# Editing an antibody against an HNH domain-containing protein

The target is an HNH domain-containing protein, possibly represented here by a single domain. Its binding site combines a proline-rich loop, an arginine-bearing helical stretch and a patch near the N-terminus.

Target sequence: MPFASTTIRDRRRAEVRRRDGDAPCALQITADCQALGGEIDYDARPPHPRSFTVDHIVSSDEALRLGWSQAEADALDNCQAACRQCNRAKSSGAKPVDPIRVSYVNPRFI

Starting antibody Fv: VH: QVQLVQSGAEVKKPGASVKVSCKASGYTFTDYWIHWVRQAPGQGLEWMGYIIPGTGDTKYNEKFRGKATMTSDTSASTAYMELSSLRSDDTAVYYCARSEDDYVYFDYWGQGTTVTVSS VL: DIVMTQSPSTLSASVGDRVTITCKASQDIDNFLAWYQQKPGKAPKLLISDASNLQSGVPSRFSGSGSGTEFTLTISSLQPDDFATYFCQQDWDAPLTFGQGTKLEIK

Predicted structure:
Amino acid sequence: MPFASTTIRDRRRAEVRRRDGDAPCALQITADCQALGGEIDYDARPPHPRSFTVDHIVSSDEALRLGWSQAEADALDNCQAACRQCNRAKSSGAKPVDPIRVSYVNPRFI
Amino acid sequence: QVQLVQSGAEVKKPGASVKVSCKASGYTFTDYWIHWVRQAPGQGLEWMGYIIPGTGDTKYNEKFRGKATMTSDTSASTAYMELSSLRSDDTAVYYCARSEDDYVYFDYWGQGTTVTVSS
Amino acid sequence: DIVMTQSPSTLSASVGDRVTITCKASQDIDNFLAWYQQKPGKAPKLLISDASNLQSGVPSRFSGSGSGTEFTLTISSLQPDDFATYFCQQDWDAPLTFGQGTKLEIK
């Protein structure tokens, strides 16, 4: 998921953690993630598949098509918690095996 | 141009230790992780672990816990790996390699450091 | 640990041949797979990431495919420079693991 820089991505990751606490993975694309109810292991580090990462709600490509700047695409209100496995799966175009029920709704989409 | 340059070959006796260096250039050292990978003679590749240069955090393959110690010096853009209590089966080529944090494949490698342990 | 098994272990081929090397994971790793080329006395060189993404500067005759548990590296028209050992590597979980290698030799 292309942020403008690793510094910006790491800041957003920390901000999402503070905002959302122990929120489950917002993506829940893979069967493993769905079986665990979106559990993120916030103490784990890559390459652990359950480790915490930050995901663009509106992808950088879609944000560009919508006329967003990079800064708007990288804004905190366009960021959500995801497990590493699902974040990588989304980048490859994977879709959830079953419908996802998300318990957290980003205010940007209300 | 990204470059990882390792220290020269080492010949050691059993029981000694060795410290291999890996100097990075051409990129921001703290933006990437440094991994160590070994290759015994005529054999495949084994991942040993990584260090995150900015924080000093490490993760070891359990096979090498207690054998390898990974450190870094951000002011010198250099990563180190020390092998302790050397045995003859520690004879191998040791590579450093870099990765991103989410994409843990190695786009740049050092030239390798041959460590030979013989009596 | 995720075991990566390559086949064949050795492959003999002629310049101009189409060759395929297979890598099988002991569990589903999605597309979390990289391919490396290694020549004697040299470090591995990254060819392909994410199962199919060709790295900059790698000739277009190289391609990768697969997801889940089975992956292939294909060289569409073998060149003299392609005789080397090839490794797959998963980056799904620690410990990171490599296949045992496939040595591509001139016939």
């Amino acid at each position: 998921m292309p942020f403008a820089s690793t510094t910006i991505r790491d800041r957003r990751r920390a901000e999402v953690r503070r905002r959302d606490g122990d929120a489950p993975c917002a993506l829940q694309i893979t069967a493993d993630c769905q079986a665990l109810g979106g559990e993120i292991d916030y103490d784990a580090r890559p390459p652990h598949p359950r480790s915490f990462t930050v995901d663009h709600i509106v992808s950088s490509d879609e944000a560009l098509r919508l006329g967003w700047s990079q800064a708007e695409a990288d804004a905190l209100d366009n960021c959500q918690a995801a497990c590493r496995q699902c974040n990588r799966a989304k980048s490859s175009g994977a879709k959830p095996v079953d419908p996802i029920r998300v318990s957290y709704v980003n205010p940007r989409f209300i | 141009q990204v470059q990882l340059v390792q220290s020269g070959a080492e010949v050691k006796k059993p029981g000694a230790s060795v410290k291999v260096s890996c100097k990075a250039s051409g990129y921001t050292f703290t933006d990437y992780w440094i991994h160590w990978v070994r290759q015994a003679p005529g054999q495949g590749l084994e991942w040993m672990g990584y260090i995150i240069p900015g924080t000093g955090d490490t993760k070891y393959n359990e096979k090498f816990r207690g054998k390898a110690t990974m450190t870094s010096d951000t002011s010198a853009s250099t990563a180190y790996m020390e092998l302790s209590s050397l045995r003859s089966d520690d004879t191998a080529v040791y590579y450093c390699a870099r990765s991103e944090d989410d994409y843990v494949y190695f786009d740049y490698w050092g030239q390798g450091t041959t460590v030979t342990v013989s009596s | 640990d995720i075991v990566m098994t390559q086949s064949p272990s050795t492959l003999s081929a002629s310049v101009g041949d189409r060759v395929t090397i297979t890598c099988k994971a002991s569990q589903d790793i999605d597309n979390f797979l990289a391919w490396y080329q290694q020549k004697p006395g040299k470090a591995p060189k990254l060819l392909i990431s994410d199962a199919s993404n060709l790295q900059s500067g790698v000739p277009s005759r190289f391609s990768g495919s697969g997801s889940g548990t089975e992956f292939t590296l294909t060289i569409s028209s073998l060149q003299p420079d392609d005789f080397a050992t090839y490794f797959c590597q998963q980056d799904w979980d620690a410990p990171l693991t490599f296949g045992q290698g496939t040595k591509l030799e001139i016939k």

Binder residues are marked HC (heavy chain) or LC (light chain), and unmarked residues belong to the target. Numbering is sequential along each chain. All structures and effects on binding are a prediction model's presumably reasonable estimates, not measurements.

Initially, HC CDR2 and LC CDR3 meet the loop from R45 to P49, HC CDR3 and the light chain surround R84 and R88, and HC CDR1 reaches T6. Each trial edits the best design so far, called the parent, and is compared with it.

## Trial 1: LC W92D/D93H

In CDR3, LC W92 lies against P49 and Q85 and hydrogen-bonds to R84 through its backbone, while LC D93 touches P49. Once these edits are made, the binder is predicted to bind far more loosely, so the parent stays. No reliable pose emerges. Losing a large hydrophobic side chain beside P49 is a plausible cause, although neither edit is tested alone.

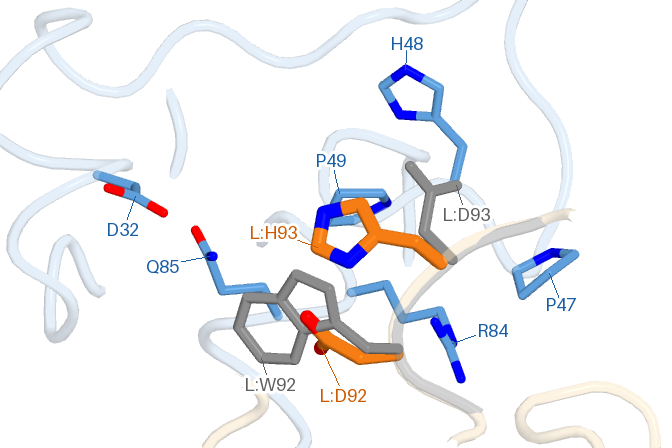
LC W92D/D93H overlaid on the parent's pose near P49, R84 and Q85, with old side chains gray, new ones orange and target residues blue. These views use one predicted model apiece and draw its polar contacts as dashes; some don't hold up in repeat predictions, and the text doesn't count them.

## Trial 2: HC Y50W/D57G

In CDR2, HC Y50 hydrogen-bonds to the P46 backbone and HC D57 forms a salt bridge with R45. The variant is modelled to engage the target far less strongly than the parent and is dropped. Its placement is uncertain, but removing both the hydroxyl and the carboxylate probably weakens the hold on the loop.

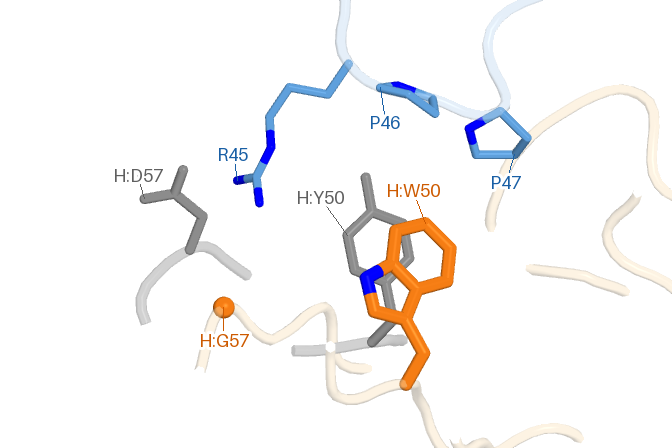
HC Y50W/D57G beside R45, P46 and P47.

## Trial 3: HC D57W and LC L96Y

HC D57 pairs with R45, and LC L96 in CDR3 rests against P47. Were the binder to take on these aromatics, the expected result would be a large loss of binding, so the parent stands. The model cannot settle on a pose. The lost salt bridge, crowding near P47, or both could be responsible.

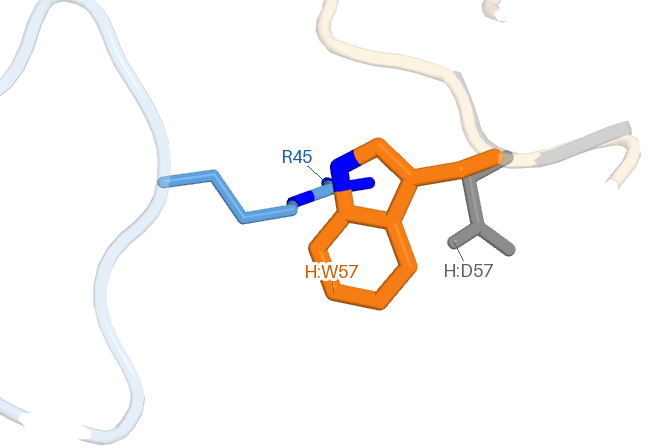
HC D57W overlaid on the parent's pose beside R45.

## Trial 4: HC D102Y/Y103Q

In CDR3, HC D102 hydrogen-bonds to T53 and, through its backbone, to R84 and R88. HC Y103 lies against R88. The computed outcome is no real change in binding, and the parent is retained.

HC Y102 touches T53 and N87 and bonds to the V54 backbone, keeping the bond to R84 but not those to T53 and R88. HC Q103 still meets R88. Gains and losses appear to balance.

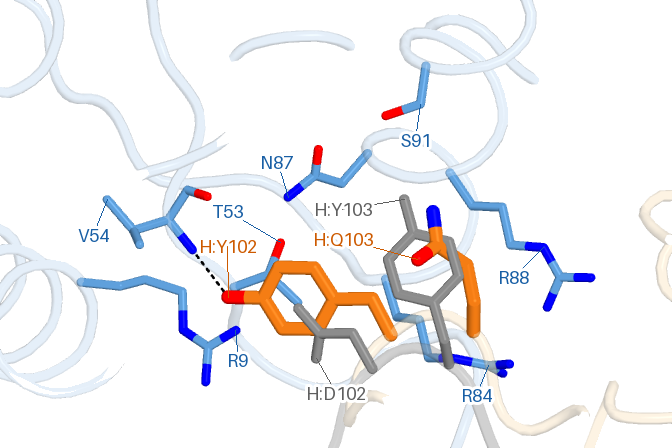
HC D102Y/Y103Q among T53, V54, R84, N87 and R88.

## Trial 5: HC D31E/V104F

HC D31 in CDR1 hydrogen-bonds to T6, while HC V104 in CDR3 only grazes P47 and R84. For this pair, predicted binding is higher, and the variant becomes the parent.

HC E31 contacts S5 and T6, bonding to both the side chain and backbone of T6. HC F104 settles against P46 and P47, and HC Y103 gains a hydrogen bond to S91. Glutamate's longer reach and the fit of an aromatic ring against prolines may both contribute.

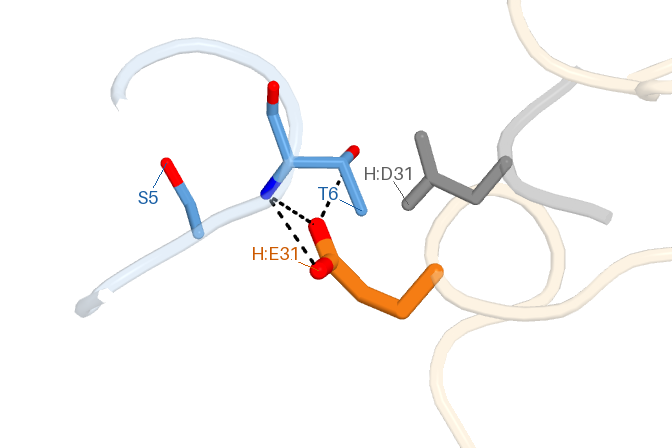
HC D31E beside S5 and T6.

## Trial 6: HC T30L and LC D93Y

HC T30 in CDR1 hardly reaches T6, and LC D93 now touches H48 and P49. With these edits, the modelled binder ends up binding about as well as before, and neither is kept.

Both new side chains have the same partners as the old ones. Nearby, LC L96 gains contact with P47 and LC W92 loses its bond to R84. The added bulk seems to find little new surface.

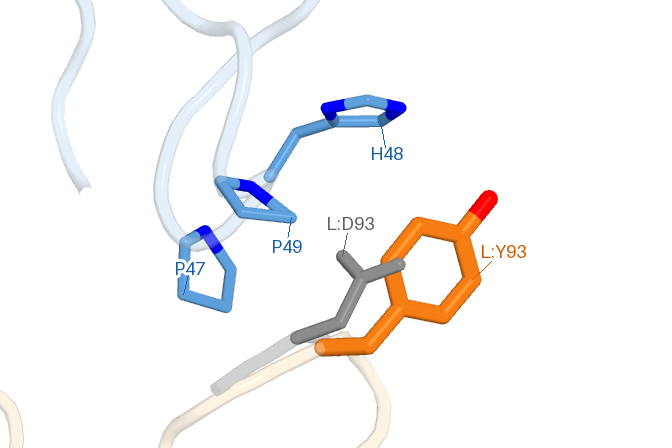
LC D93Y beside P47, H48 and P49.

## Trial 7: HC Y105D and LC A94W

These edits fall in the two CDR3 loops, where HC Y105 brushes R88 and LC A94 sits against P47. Once they are introduced, predicted binding is much looser, and the parent stays. There is no dependable pose to inspect. Tryptophan may overfill the space at P47, or the lost tyrosine may have supported its own loop.

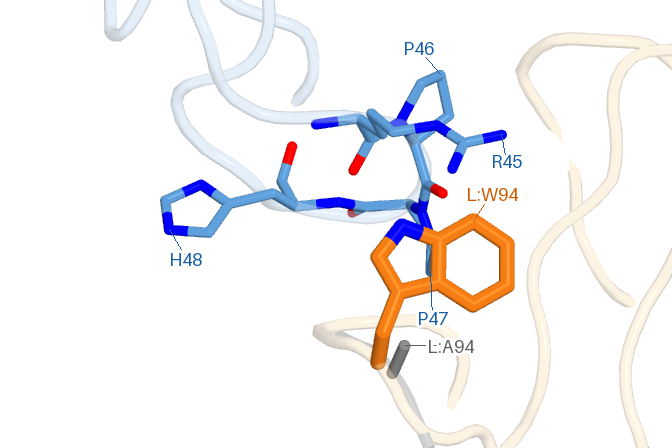
LC A94W overlaid on the parent's pose near P46, P47 and H48.

## Trial 8: HC Y103E and LC D91E

HC Y103 contacts R88 and bonds to S91. LC D91 in CDR3 forms salt bridges with R84 and R88, and its backbone also bonds to R84. This variant is predicted to engage far less strongly than the parent and is discarded.

No trustworthy pose results. Since LC D91E preserves charge and HC Y103E adds an acid, the arginines probably need precisely placed partners more than extra negative charge.

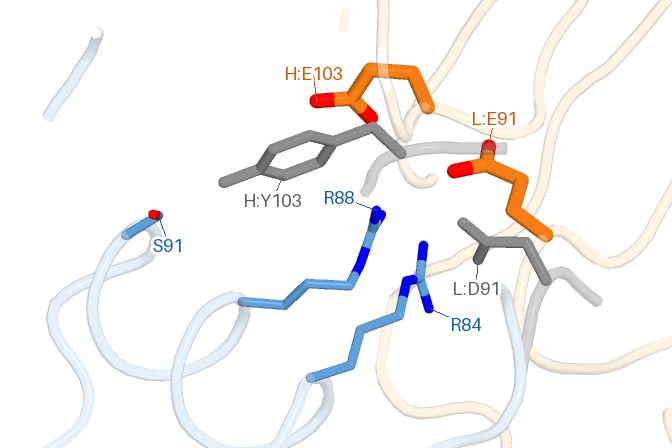
LC D91E and HC Y103E around R84, R88 and S91.

## Trial 9: HC E31D/Y103D

HC E31 holds S5 and T6, while HC Y103 meets R88 and S91. Were the binder to take on both aspartates, no change in binding would be expected, so the parent remains.

HC D31 keeps a hydrogen bond to T6 but loses S5. HC D103 gives up S91 and forms a salt bridge with R88, which gains contact with HC Y105 but loses its bond to the HC D102 backbone. The new charge pair may offset the losses.

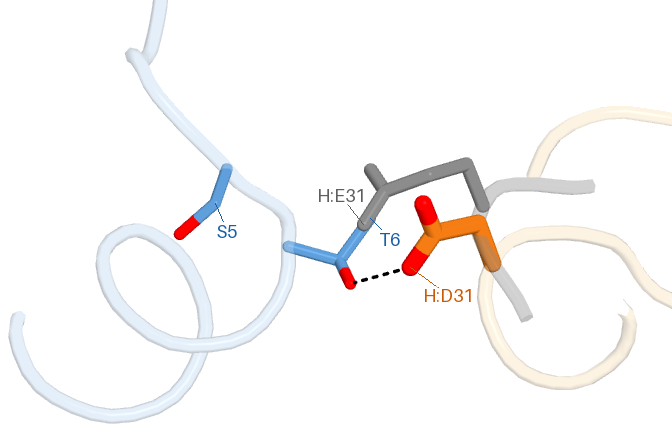
HC E31D beside S5 and T6.

## Trial 10: HC Y103E/F104L

HC Y103 contacts R88 and S91, and HC F104 covers P46 and P47. The predicted outcome is a loss of binding, and both edits are dropped.

HC E103 touches R88 without forming a salt bridge or bonding to S91. HC L104 reaches only P47. Contacts gained elsewhere, including HC K59 with P47, apparently do not make up for the two rings.

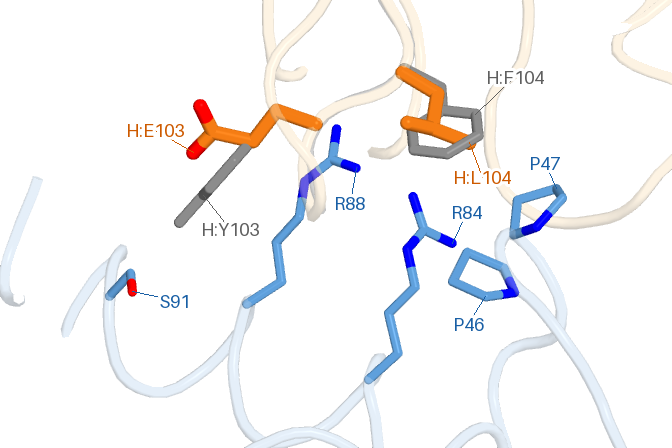
HC Y103E/F104L near P46, P47, R88 and S91.

## Trial 11: HC D101Y and LC W92L

HC D101 in CDR3 forms a salt bridge with R9. LC W92 lies against P49 and Q85, its backbone bonded to R84. For these edits, computed binding is higher, and the variant becomes the parent.

HC Y101 rests along R9 and hydrogen-bonds to the F3 backbone. LC L92 preserves the tryptophan's contacts, LC N31 gains a bond to S92, and LC D30 no longer sits close to the like-charged D32. The salt bridge thus seems replaceable, although either edit could supply the gain.

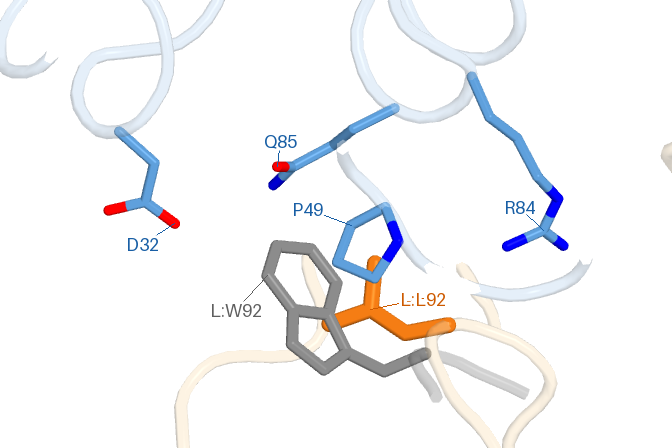
LC W92L among D32, P49, R84 and Q85.

## Trial 12: HC T58P and LC L92F

HC T58 in CDR2 bonds to R45 through its backbone, and LC L92 meets P49, Q85 and R84. With this pair, the binder ends up binding better in the prediction, and both edits are carried forward.

Both positions keep their contacts. HC K59 shifts from P47 to R45 and HC D102 gains a bond to T53, although LC D30 again approaches D32. Proline may stiffen its loop and phenylalanine may fit more snugly, but the contacts do not settle the cause.

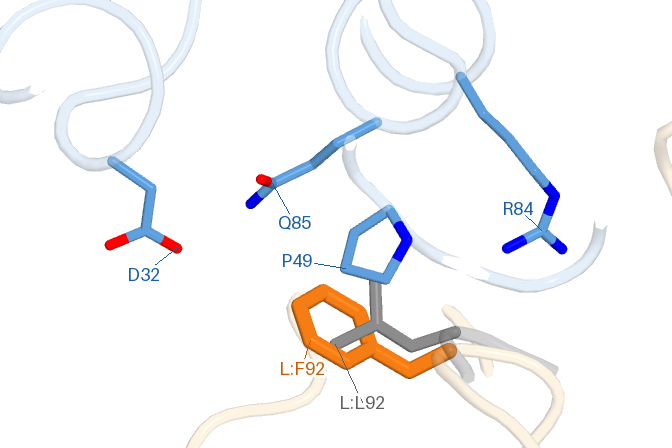
LC L92F among D32, P49, R84 and Q85.

## Trial 13: LC D50K/F92I

LC D50 in CDR2 forms a salt bridge with R88, while LC F92 lies against P49 and Q85. Once edited, the binder is expected to bind far more loosely, so the parent stays. The complex cannot be modelled with confidence. Repulsion between lysine and R88 is the likeliest explanation, though branched isoleucine may also fit poorly.

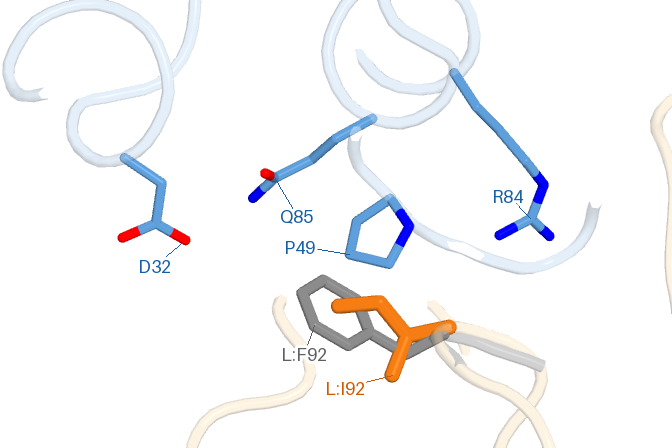
LC F92I overlaid on the parent's pose near P49, R84 and Q85.

## Trial 14: HC Y103A and LC D30G

HC Y103 meets R88 and S91. LC D30 in CDR1 touches and hydrogen-bonds to Q85, but lies near the like-charged D32. The variant is predicted to engage less strongly than the parent and is set aside.

HC A103 keeps only R88, LC G30 makes no lasting contact, and HC D102 loses its links to R9 and T53. Any relief from repulsion seems outweighed by the lost polar contacts.

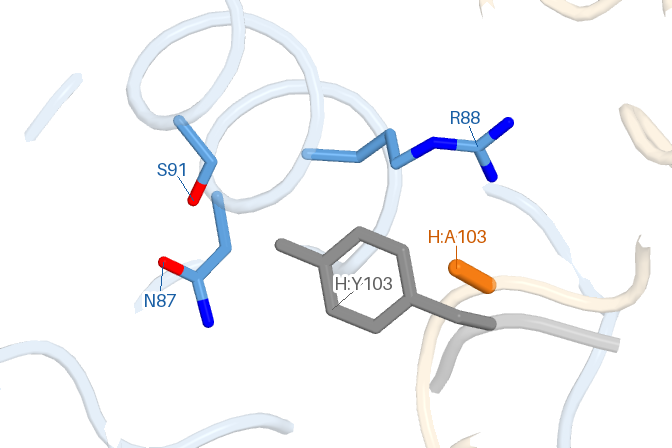
HC Y103A beside N87, R88 and S91.

## Trial 15: HC Y50R/D102Y

HC Y50 bonds to the P46 backbone, and HC D102 now links R9, T53, R84 and R88. Were the binder to take on these edits, the computed result would be a large loss of binding, so neither is kept.

No convincing pose is found. HC D102Y is tolerated in trial 4, albeit in another background, so suspicion falls on HC Y50R, which puts a positive charge near the loop bearing R45.

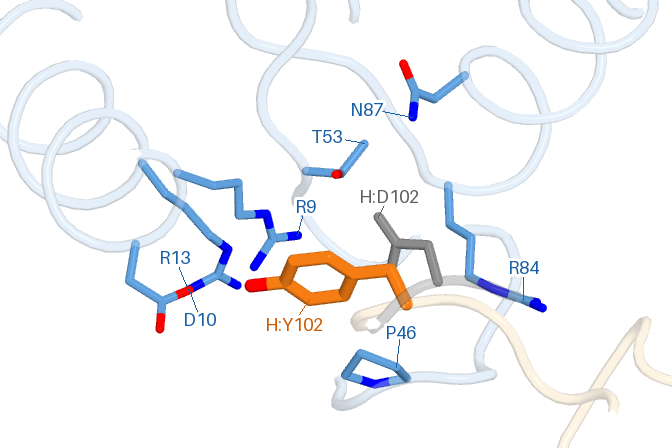
HC D102Y overlaid on the parent's pose near R9, T53, R84 and N87.

## Trial 16: HC Y103M and LC D91L

HC Y103 contacts R88 and S91, while LC D91 pairs with R84 and R88. The modelled outcome is a loss of binding, and the parent stands.

LC L91 retains the backbone bond to R84 but forfeits both salt bridges. HC M103 touches R88 and bonds to it through its backbone, but loses S91, and HC D102 releases R9 and T53. Poorer charge pairing probably contributes.

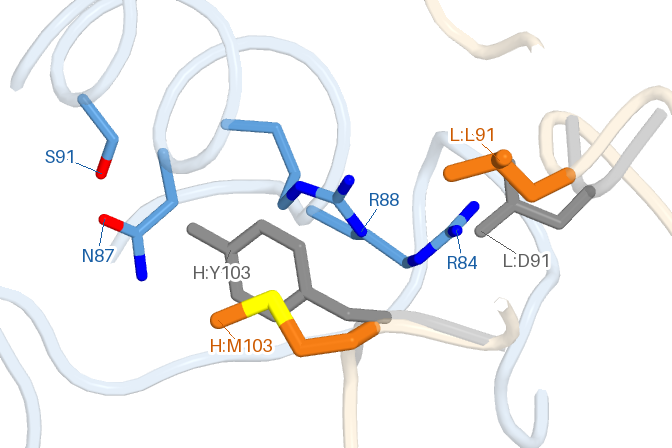
LC D91L and HC Y103M around R84, R88 and S91.

## Trial 17: HC E31D and LC F92W

HC E31 holds S5 and T6, and LC F92 meets P49, Q85 and R84. For this return to the starting residues, predicted binding is lower, and the parent is retained.

HC D31 loses S5. LC W92 keeps the same partners, but LC N31 loses S92 and LC F32 loses Q85. The larger ring may displace its neighbors, though the shorter acid could also matter.

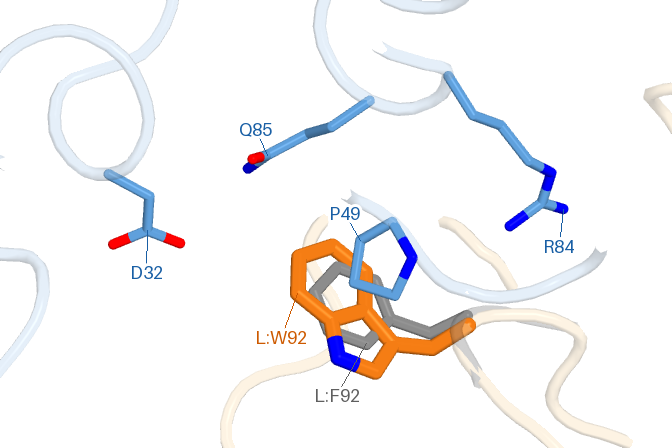
LC F92W among D32, P49, R84 and Q85.

## Trial 18: HC P58W and LC A94Y

The HC P58 backbone bonds to R45, and LC A94 touches P47. With these aromatics, the binder ends up binding worse in the model, and the parent stays.

Both contacts persist, while HC D102 loses its bond to T53 and its close fit against R84. The local contacts do not explain the decline, though extra bulk may shift the interface.

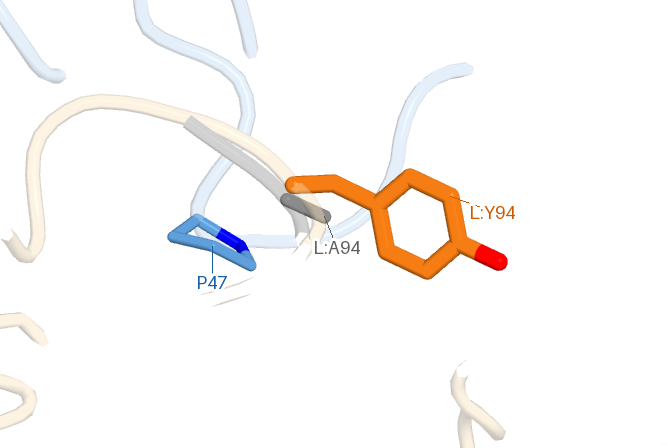
LC A94Y beside P47.

## The resulting design

The best design is the variant from trial 12, carrying HC D31E/T58P/D101Y/V104F and LC W92F. It is predicted to bind far better than the starting antibody, with a confidently modelled interface.

Final sequence: VH: QVQLVQSGAEVKKPGASVKVSCKASGYTFTEYWIHWVRQAPGQGLEWMGYIIPGTGDPKYNEKFRGKATMTSDTSASTAYMELSSLRSDDTAVYYCARSEYDYFYFDYWGQGTTVTVSS VL: DIVMTQSPSTLSASVGDRVTITCKASQDIDNFLAWYQQKPGKAPKLLISDASNLQSGVPSRFSGSGSGTEFTLTISSLQPDDFATYFCQQDFDAPLTFGQGTKLEIK

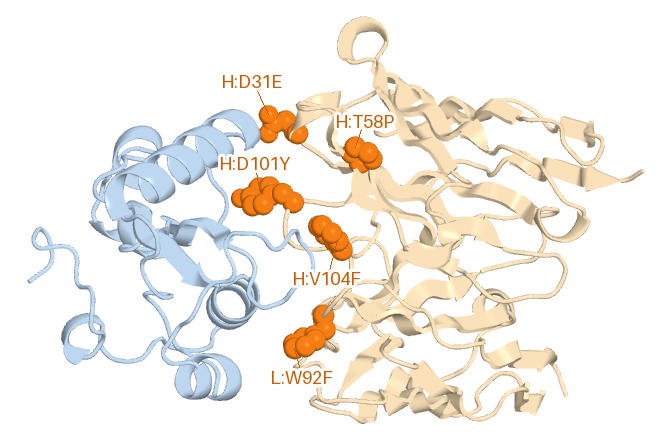
The final complex, with the target pale blue, the binder pale orange and side chains that differ from the start shown as orange spheres.

## What this target wants from a binder

Because the edits come in pairs, preferences at single positions remain inferences. At R84 and R88, the predictions favor aspartates at LC 50 and LC 91, flanked by the rings of LC F32 and HC Y103. Tyrosine at HC 103 also reaches S91, although variants with glutamine or aspartate there hold level.

Along the proline-rich loop, they favor phenylalanine at HC 104 against P46 and P47, and at LC 92 against P49 and neighboring Q85. HC W33 and HC Y50 hold P46, the HC P58 backbone holds R45, and the aliphatic LC A94 and LC L96 meet P47. Near the N-terminus, the favored design has a long acid at HC 31 for S5 and T6, tyrosine at HC 101 along R9, and aspartate at HC 102 linking R9 and T53.

The predictions argue against reversing the charge of LC D50, lengthening or neutralizing LC D91, replacing HC Y50 or HC D57, placing an acid at LC 92, and crowding P47 with aromatics at LC 94 or LC 96.